User: What surface does this minibinder cover on its target, the hydroxymyristoyl-ACP dehydratase from Amycolatopsis sp. WAC 04169?

Target sequence: MTPYATSTPLEVSRIVVSTTPALTDPVFAGHFPGFPLLPGAYLIEFVLRAAVLGRPDAVLAELVDCRLHESVAPGDRLRIELSFSDLFCSAVVTVDGRLTARLRLRYRDGE

Starting binder: MTLKEEFNILYEELKGISERLKEALAKGESKEEISKIFDEMSDVILALFKIQLEARKKFPGLF

In silico complex, binder last:
């Protein structure tokens, strides 16, 4: 049985990642089965990808809030900062220090 | 109205908002006007994403 770890577990509280989305990225073909890509919303996909680094086994329950502030082009370098607390993840997306979006995610209770 | 029908209505609204944003940027409208359009876009995107999640939970055969 693999759950009997001998090491004290670590928990990720904050992640900062950067990415420059390429036009060849699969996100531009759609990010949910049966639904087309939402105009101006591909940032949500990159935030969700980044969140997997901090919570690889968590299941998204809700997008609590999403605020877009500026347009972002595929050639822009996105800086995504994630803060994890309890069941929540808060995301701040910037390009060259300019705020482009804020998101708040809620994950399922592990129960 | 079905979740898919509601999604399609909101998706068309989002496309219209996106066109308004493009026009406002090209015309050099004020930051205040641009911000209002982004708020409208954010509200519709949030609603669309909630529908996507609910549709997968409630109606797994719908999509």
């Amino acid at each position: 049985m693999t759950p009997y770890a001998t090491s004290t577990p670590l928990e990720v509280s904050r992640i900062v990642v950067s990415t420059t989305p390429a036009l060849t990225d699969p996100v531009f073909a759609g990010h949910f089965p049966g639904f087309p890509l939402l105009p101006g919303a591909y940032l949500i996909e990159f935030v969700l990808r980044a969140a997997v680094l901090g919570r690889p086994d968590a299941v998204l329950a809700e997008l609590v809030d999403c605020r877009l502030h500026e347009s972002v082009a595929p050639g822009d370098r996105l800086r995504i900062e994630l803060s994890f607390s309890d069941l929540f993840c808060s995301a701040v997306v910037t390009v060259d220090g300019r705020l482009t979006a804020r998101l708040r995610l809620r994950y399922r209770d592990g129960e | 109205m079905t979740l898919k029908e509601e999604f399609n209505i909101l998706y068309e609204e989002l496309k219209g908002i996106s066109e308004r944003l493009k026009e406002a940027l090209a015309k050099g409208e004020s930051k205040e006007e641009i911000s209002k359009i982004f708020d409208e876009m954010s509200d519709v995107i949030l609603a669309l994403f909630k529908i996507q999640l609910e549709a997968r939970k409630k109606f797994p055969g719908l999509f």

Reply: It covers an exposed strand, a neighboring helix and nearby loops. The binder's second helix follows the target's strand around L63 to L68 and reaches the helix bearing A41, I44 and L48. Its first helix lies against the target's loop from F35 to P39. Every structure and binding outcome here comes from computation, and none has been measured.

User: What happens with K50N, in the binder's second helix?

Reply: Computed binding goes up, and this candidate becomes the running best. The lysine only grazes the target's E62 and L63, whereas asparagine hydrogen-bonds to the L63 backbone. A short amide plausibly suits the exposed edge of a strand. The binder's D39 also gains a salt bridge with the target's R67, and its L46 meets the target's C66.

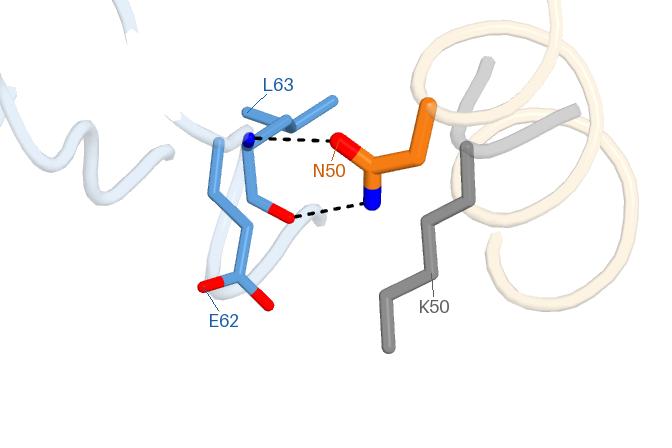
K50N beside the target's E62 and L63, with the old side chain gray, the new one orange and target residues blue. Only one of the repeated predictions is pictured each time, with dashes for its possible hydrogen bonds; some don't hold up in repeat predictions, and the text doesn't count them.

User: What about F38Y/D39F, in the same helix?

Reply: The pair is predicted to be deleterious. Phenylalanine 38 rests against the target's L68 through S71, and tyrosine keeps most of that while hydrogen-bonding to S71. F39 still touches the target's R67 but cannot form the salt bridge. Losing that charge pair may be the cost, though the swaps are not separated.

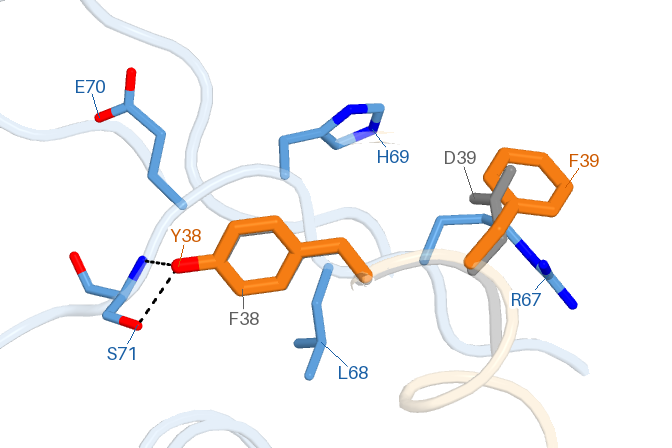
F38Y/D39F with the target's R67 through S71.

User: And F38H by itself?

Reply: It is predicted to be neutral, so phenylalanine stays. Histidine keeps the contacts with the target's L68, H69 and E70 and gives up S71. A smaller, more polar ring apparently serves about as well.

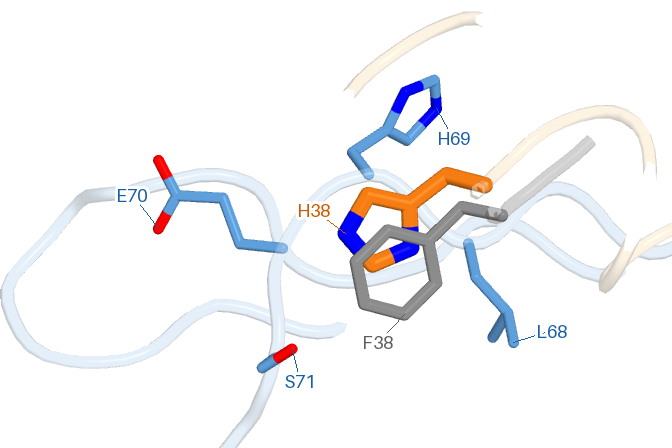
F38H against the target's L68 through S71.

User: How does F38L/N50K fare?

Reply: Computed binding goes down sharply. Leucine reaches the target's L68 through E70 but not S71, and the restored lysine loses the hydrogen bond to the target's L63. This undoes the earlier favorable swap at 50, so leucine cannot take all the blame.

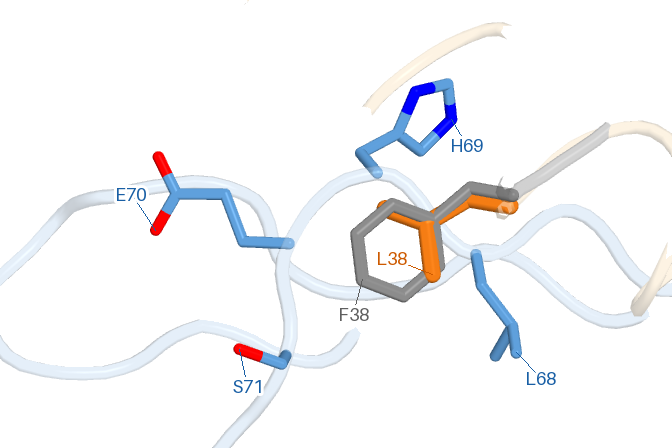
F38L beside the target's L68 through S71.

User: What do D43S/N50F/F63H do together?

Reply: They are predicted to be strongly deleterious, and the binder has no reliable placement on the target. In the running best, D43 pairs with the target's R67, N50 bonds to its L63 backbone, and the binder's F63 brushes its P33. Removing both polar anchors could explain the result, but the new contacts cannot be read.

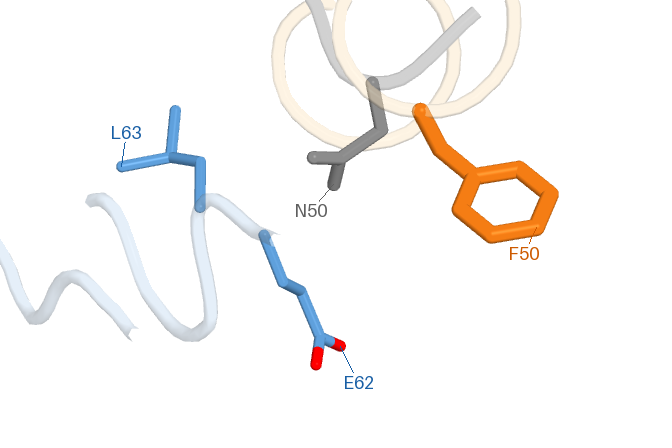
N50F near the target's E62 and L63.

User: What is the result for F38L/L53A?

Reply: Computed binding goes down a long way. Leucine 38 again loses the target's S71. Farther along the helix, L53 covers the target's L60, A61 and E62, while alanine only skims A61. The binder shifts, and its D43 loses the salt bridge to the target's R67. Shrinking both ends of this contact face probably seats the helix less well.

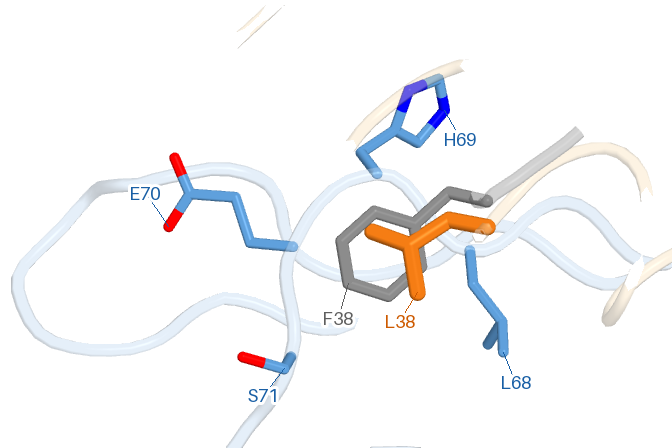
F38L with the target's L68, H69, E70 and S71.

User: And L21M/F38I, one swap in each helix?

Reply: This candidate is predicted to be deleterious. L21 has a faint contact with the target's S71, which methionine loses. Isoleucine 38 only grazes the target's L68 and H69, and the binder's I45 replaces M41 against L68. A branched side chain may fit this loop less well than a flat ring.

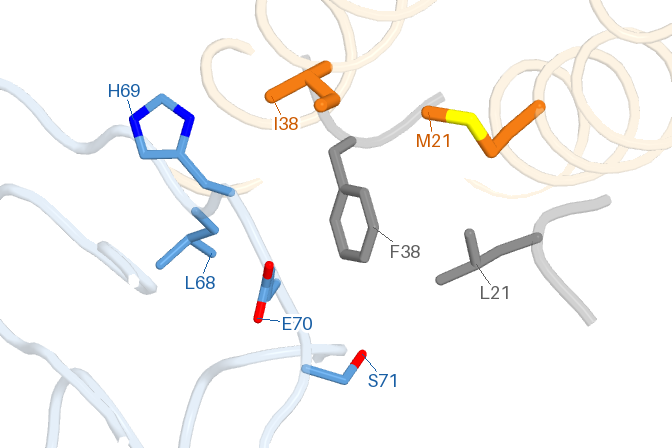
L21M/F38I near the target's L68 through S71.

User: What comes of F7M/S18E, in the first helix?

Reply: The pair is predicted to be beneficial and joins K50N in the running best. F7 has no stable target contact by this stage, and neither does methionine. S18 also has none, but glutamate lies against the target's H31 and P39, hydrogen-bonding to H31 and the G40 backbone.

The binder shifts, bringing its E19 onto the target's F32 and its K22 onto F32 and F35, while L46 leaves the target's C66. Glutamate's longer reach is the likelier cause of the gain, although it is not tested alone.

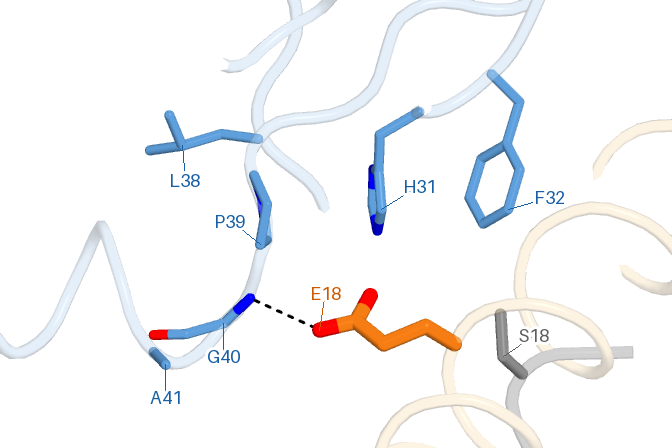
S18E among the target's H31, F32 and L38 through A41.

User: What does F38H do in this background?

Reply: Computed binding holds about level, and the swap is not kept. Histidine retains the target's L68 through E70 and replaces packing against S71 with a hydrogen bond to it, apparently an even trade.

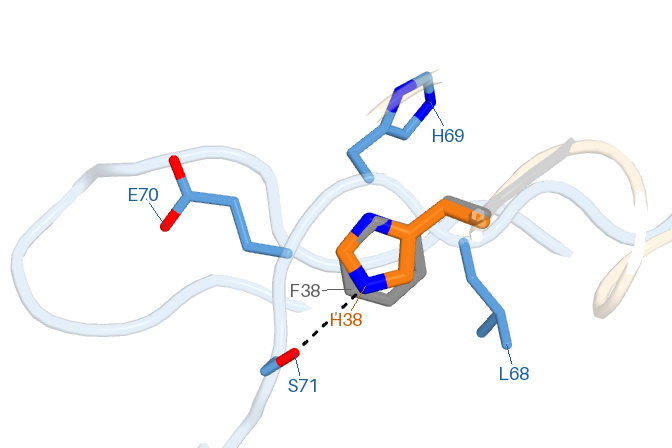
F38H next to the target's L68 through S71.

User: How about M41L, in the second helix?

Reply: The prediction is neutral, so methionine remains. Either hydrophobic side chain rests on the target's L68. Elsewhere, the binder's I45 gains the target's I44 while its E18 loses the target's P39.

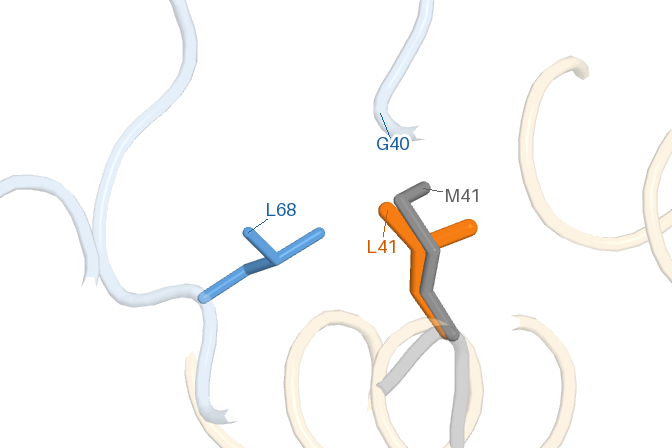
M41L with the target's G40 and L68.

User: And E19R, in the first helix?

Reply: Computed binding goes down. Glutamate lies against the target's F32, while arginine finds no lasting partner. Arginine can interact with aromatic rings, but it does not here, and the lost contact may account for the drop.

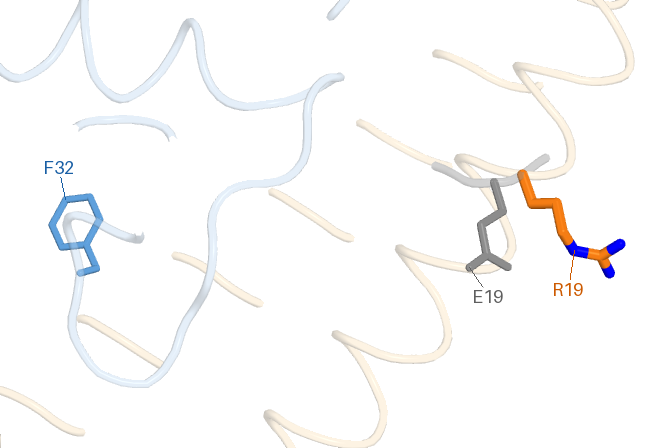
E19R near the target's F32.

User: What about F38H/Q52R/K57R?

Reply: Computed binding goes up, and all three swaps enter the running best. Histidine keeps the target's L68 through E70 and hydrogen-bonds to S71 and the H69 backbone. Q52 has no stable contact by now, but arginine forms a salt bridge with the target's E45. R57 loses the lysine's faint touch on the target's R108, and the binder's I45 gains the target's I44. Since F38H alone is predicted to be neutral, the salt bridge is a plausible source of the gain, though it is not isolated.

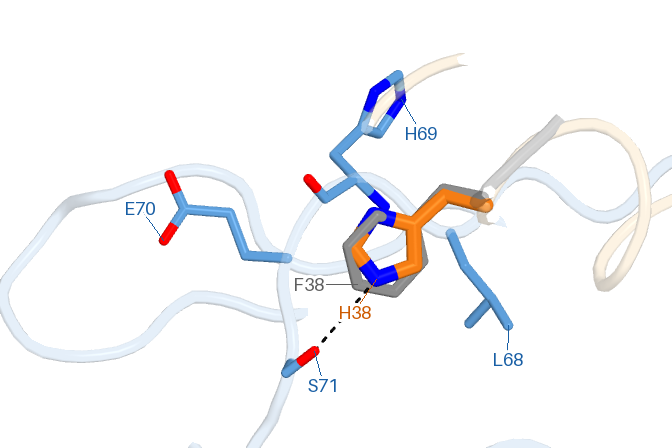
F38H alongside the target's L68, H69, E70 and S71.

User: What happens with M7F/N50K/R52Q?

Reply: These reversions are predicted to be deleterious. Position 7 stays off the target with either residue. Lysine 50 loses the backbone bond to the target's L63, and glutamine 52 loses the salt bridge to its E45. The binder's I45 and F49 also lose contacts with the target's helix. That fits a role for both polar links without separating them.

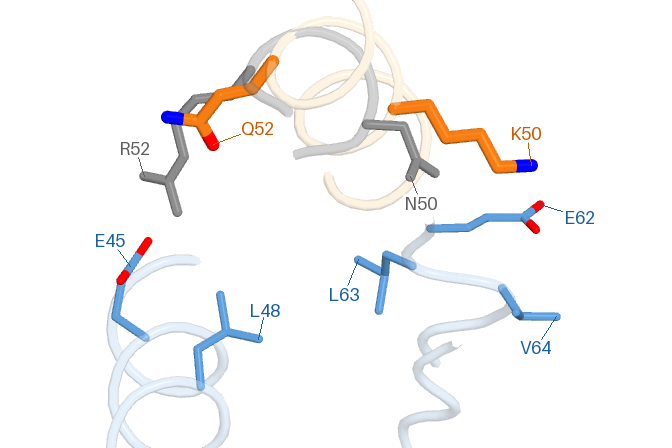
N50K/R52Q with the target's E45, L48 and E62 through V64.

User: And E19Y?

Reply: Computed binding is essentially unchanged, and glutamate stays. Tyrosine rests on the target's F32 just as glutamate does. Taken with the arginine result, this suggests that keeping the contact matters more than having a negative charge.

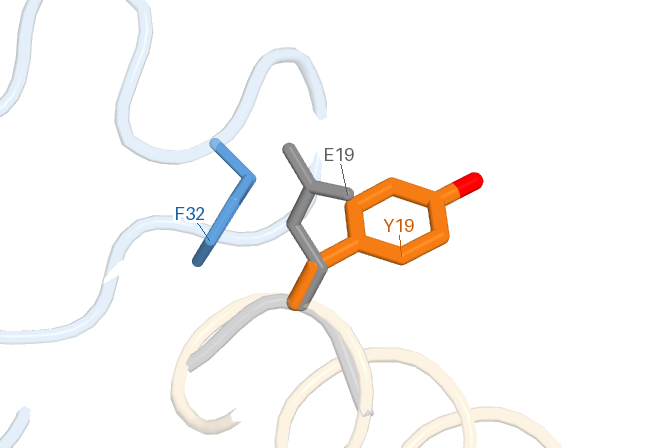
E19Y beside the target's F32.

User: How does A26L/L46P/N50P turn out?

Reply: Computed binding goes down steeply. Leucine 26 keeps alanine's contact with the target's F35. Proline 46 trades leucine's packing against the target's L63 and D65 for light touches on L63 and C66, and proline 50 loses L63 altogether. The binder's F49 and L53 lose contacts too, despite a few gains elsewhere. Proline lacks the backbone NH that a helix needs, so these swaps probably distort the second helix.

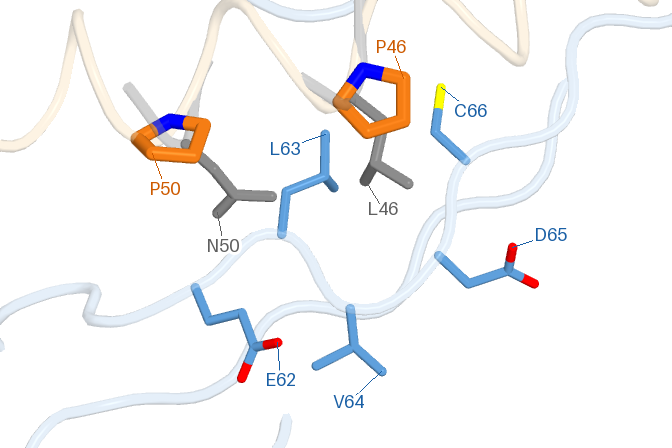
L46P/N50P along the target's E62 through C66.

User: What about E6R/H38W/N50R?

Reply: The combination is predicted to be highly deleterious. Position 6 has no stable target contact either way. Tryptophan covers the target's L68 through S71 and keeps the H69 backbone bond, but loses the hydrogen bond to S71. Arginine 50 pairs with the target's E62 and bonds to the L63 and V64 backbone. The binder's L25 and I45 lose the target's L37 and I44, respectively. These contacts do not explain so large a drop.

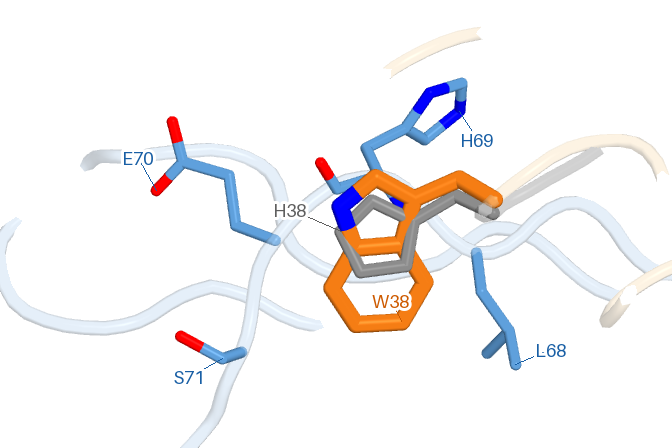
H38W against the target's L68 through S71.

User: And K22E/L25Y/F49N?

Reply: Computed binding goes down by a wide margin. K22 lies against the target's F32 and F35, and L25 against its F35 and L37, but neither replacement holds a contact. F49 spans the target's A41, I44, E45, L48 and L63, whereas asparagine only brushes I44 and L63. Neighboring contacts also slip, including the binder's E18 packing with the target's H31. Both helices lose hydrophobic contact, so no single swap can be blamed.

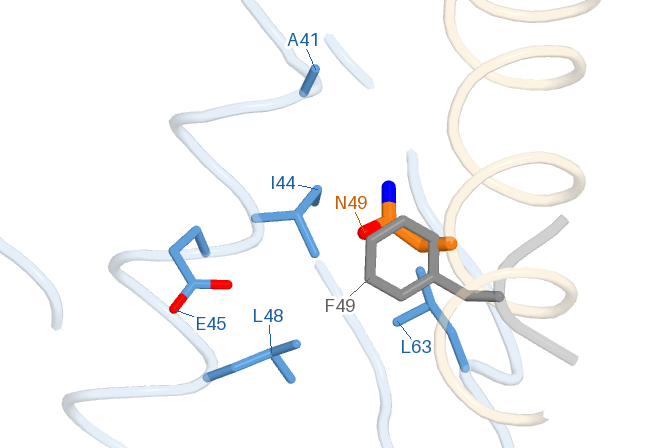
F49N facing the target's A41, I44, E45, L48 and L63.

User: Which design comes out best overall?

Reply: It is the candidate carrying F7M/S18E/F38H/K50N/Q52R/K57R. Its modelled interface is confident, and its predicted binding is far better than that of the starting binder.

Final binder: MTLKEEMNILYEELKGIEERLKEALAKGESKEEISKIHDEMSDVILALFNIRLEARRKFPGLF

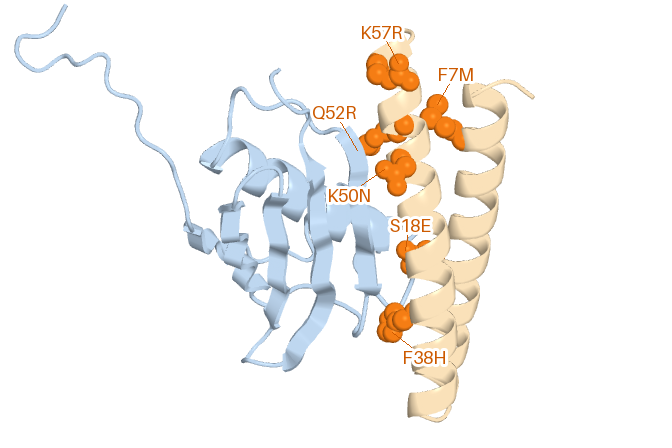
The whole final complex, with the target pale blue, the binder pale orange and side chains that differ from the start as orange spheres.

User: What does this target want from a binder?

Reply: The predictions favor a hydrophobic center with well-placed polar links around it. On the binder's second helix, large nonpolar side chains at 46, 49 and 53 cover the target's L63 and its surroundings, with I45 against the target's helix and methionine or leucine at 41 against its L68. Position 38 does well with phenylalanine or histidine. The clearest single preference is asparagine over lysine at 50, bonding to the target's L63 backbone. The best design also pairs D39 with the target's R67 and R52 with its E45.

On the first helix, the predictions favor glutamate at 18 reaching the target's H31 and G40, and glutamate or tyrosine at 19 against its F32. The binder's K22, L25 and A26 cover the target's loop around F35.

They disfavor arginine at 19. With less certainty, because the swaps come in groups, they also argue against prolines in the second helix, smaller residues at 49 or 53, loss of the aspartate at 39, and leucine, isoleucine or tryptophan at 38. Extra hydrogen bonds alone do not guarantee better predicted binding.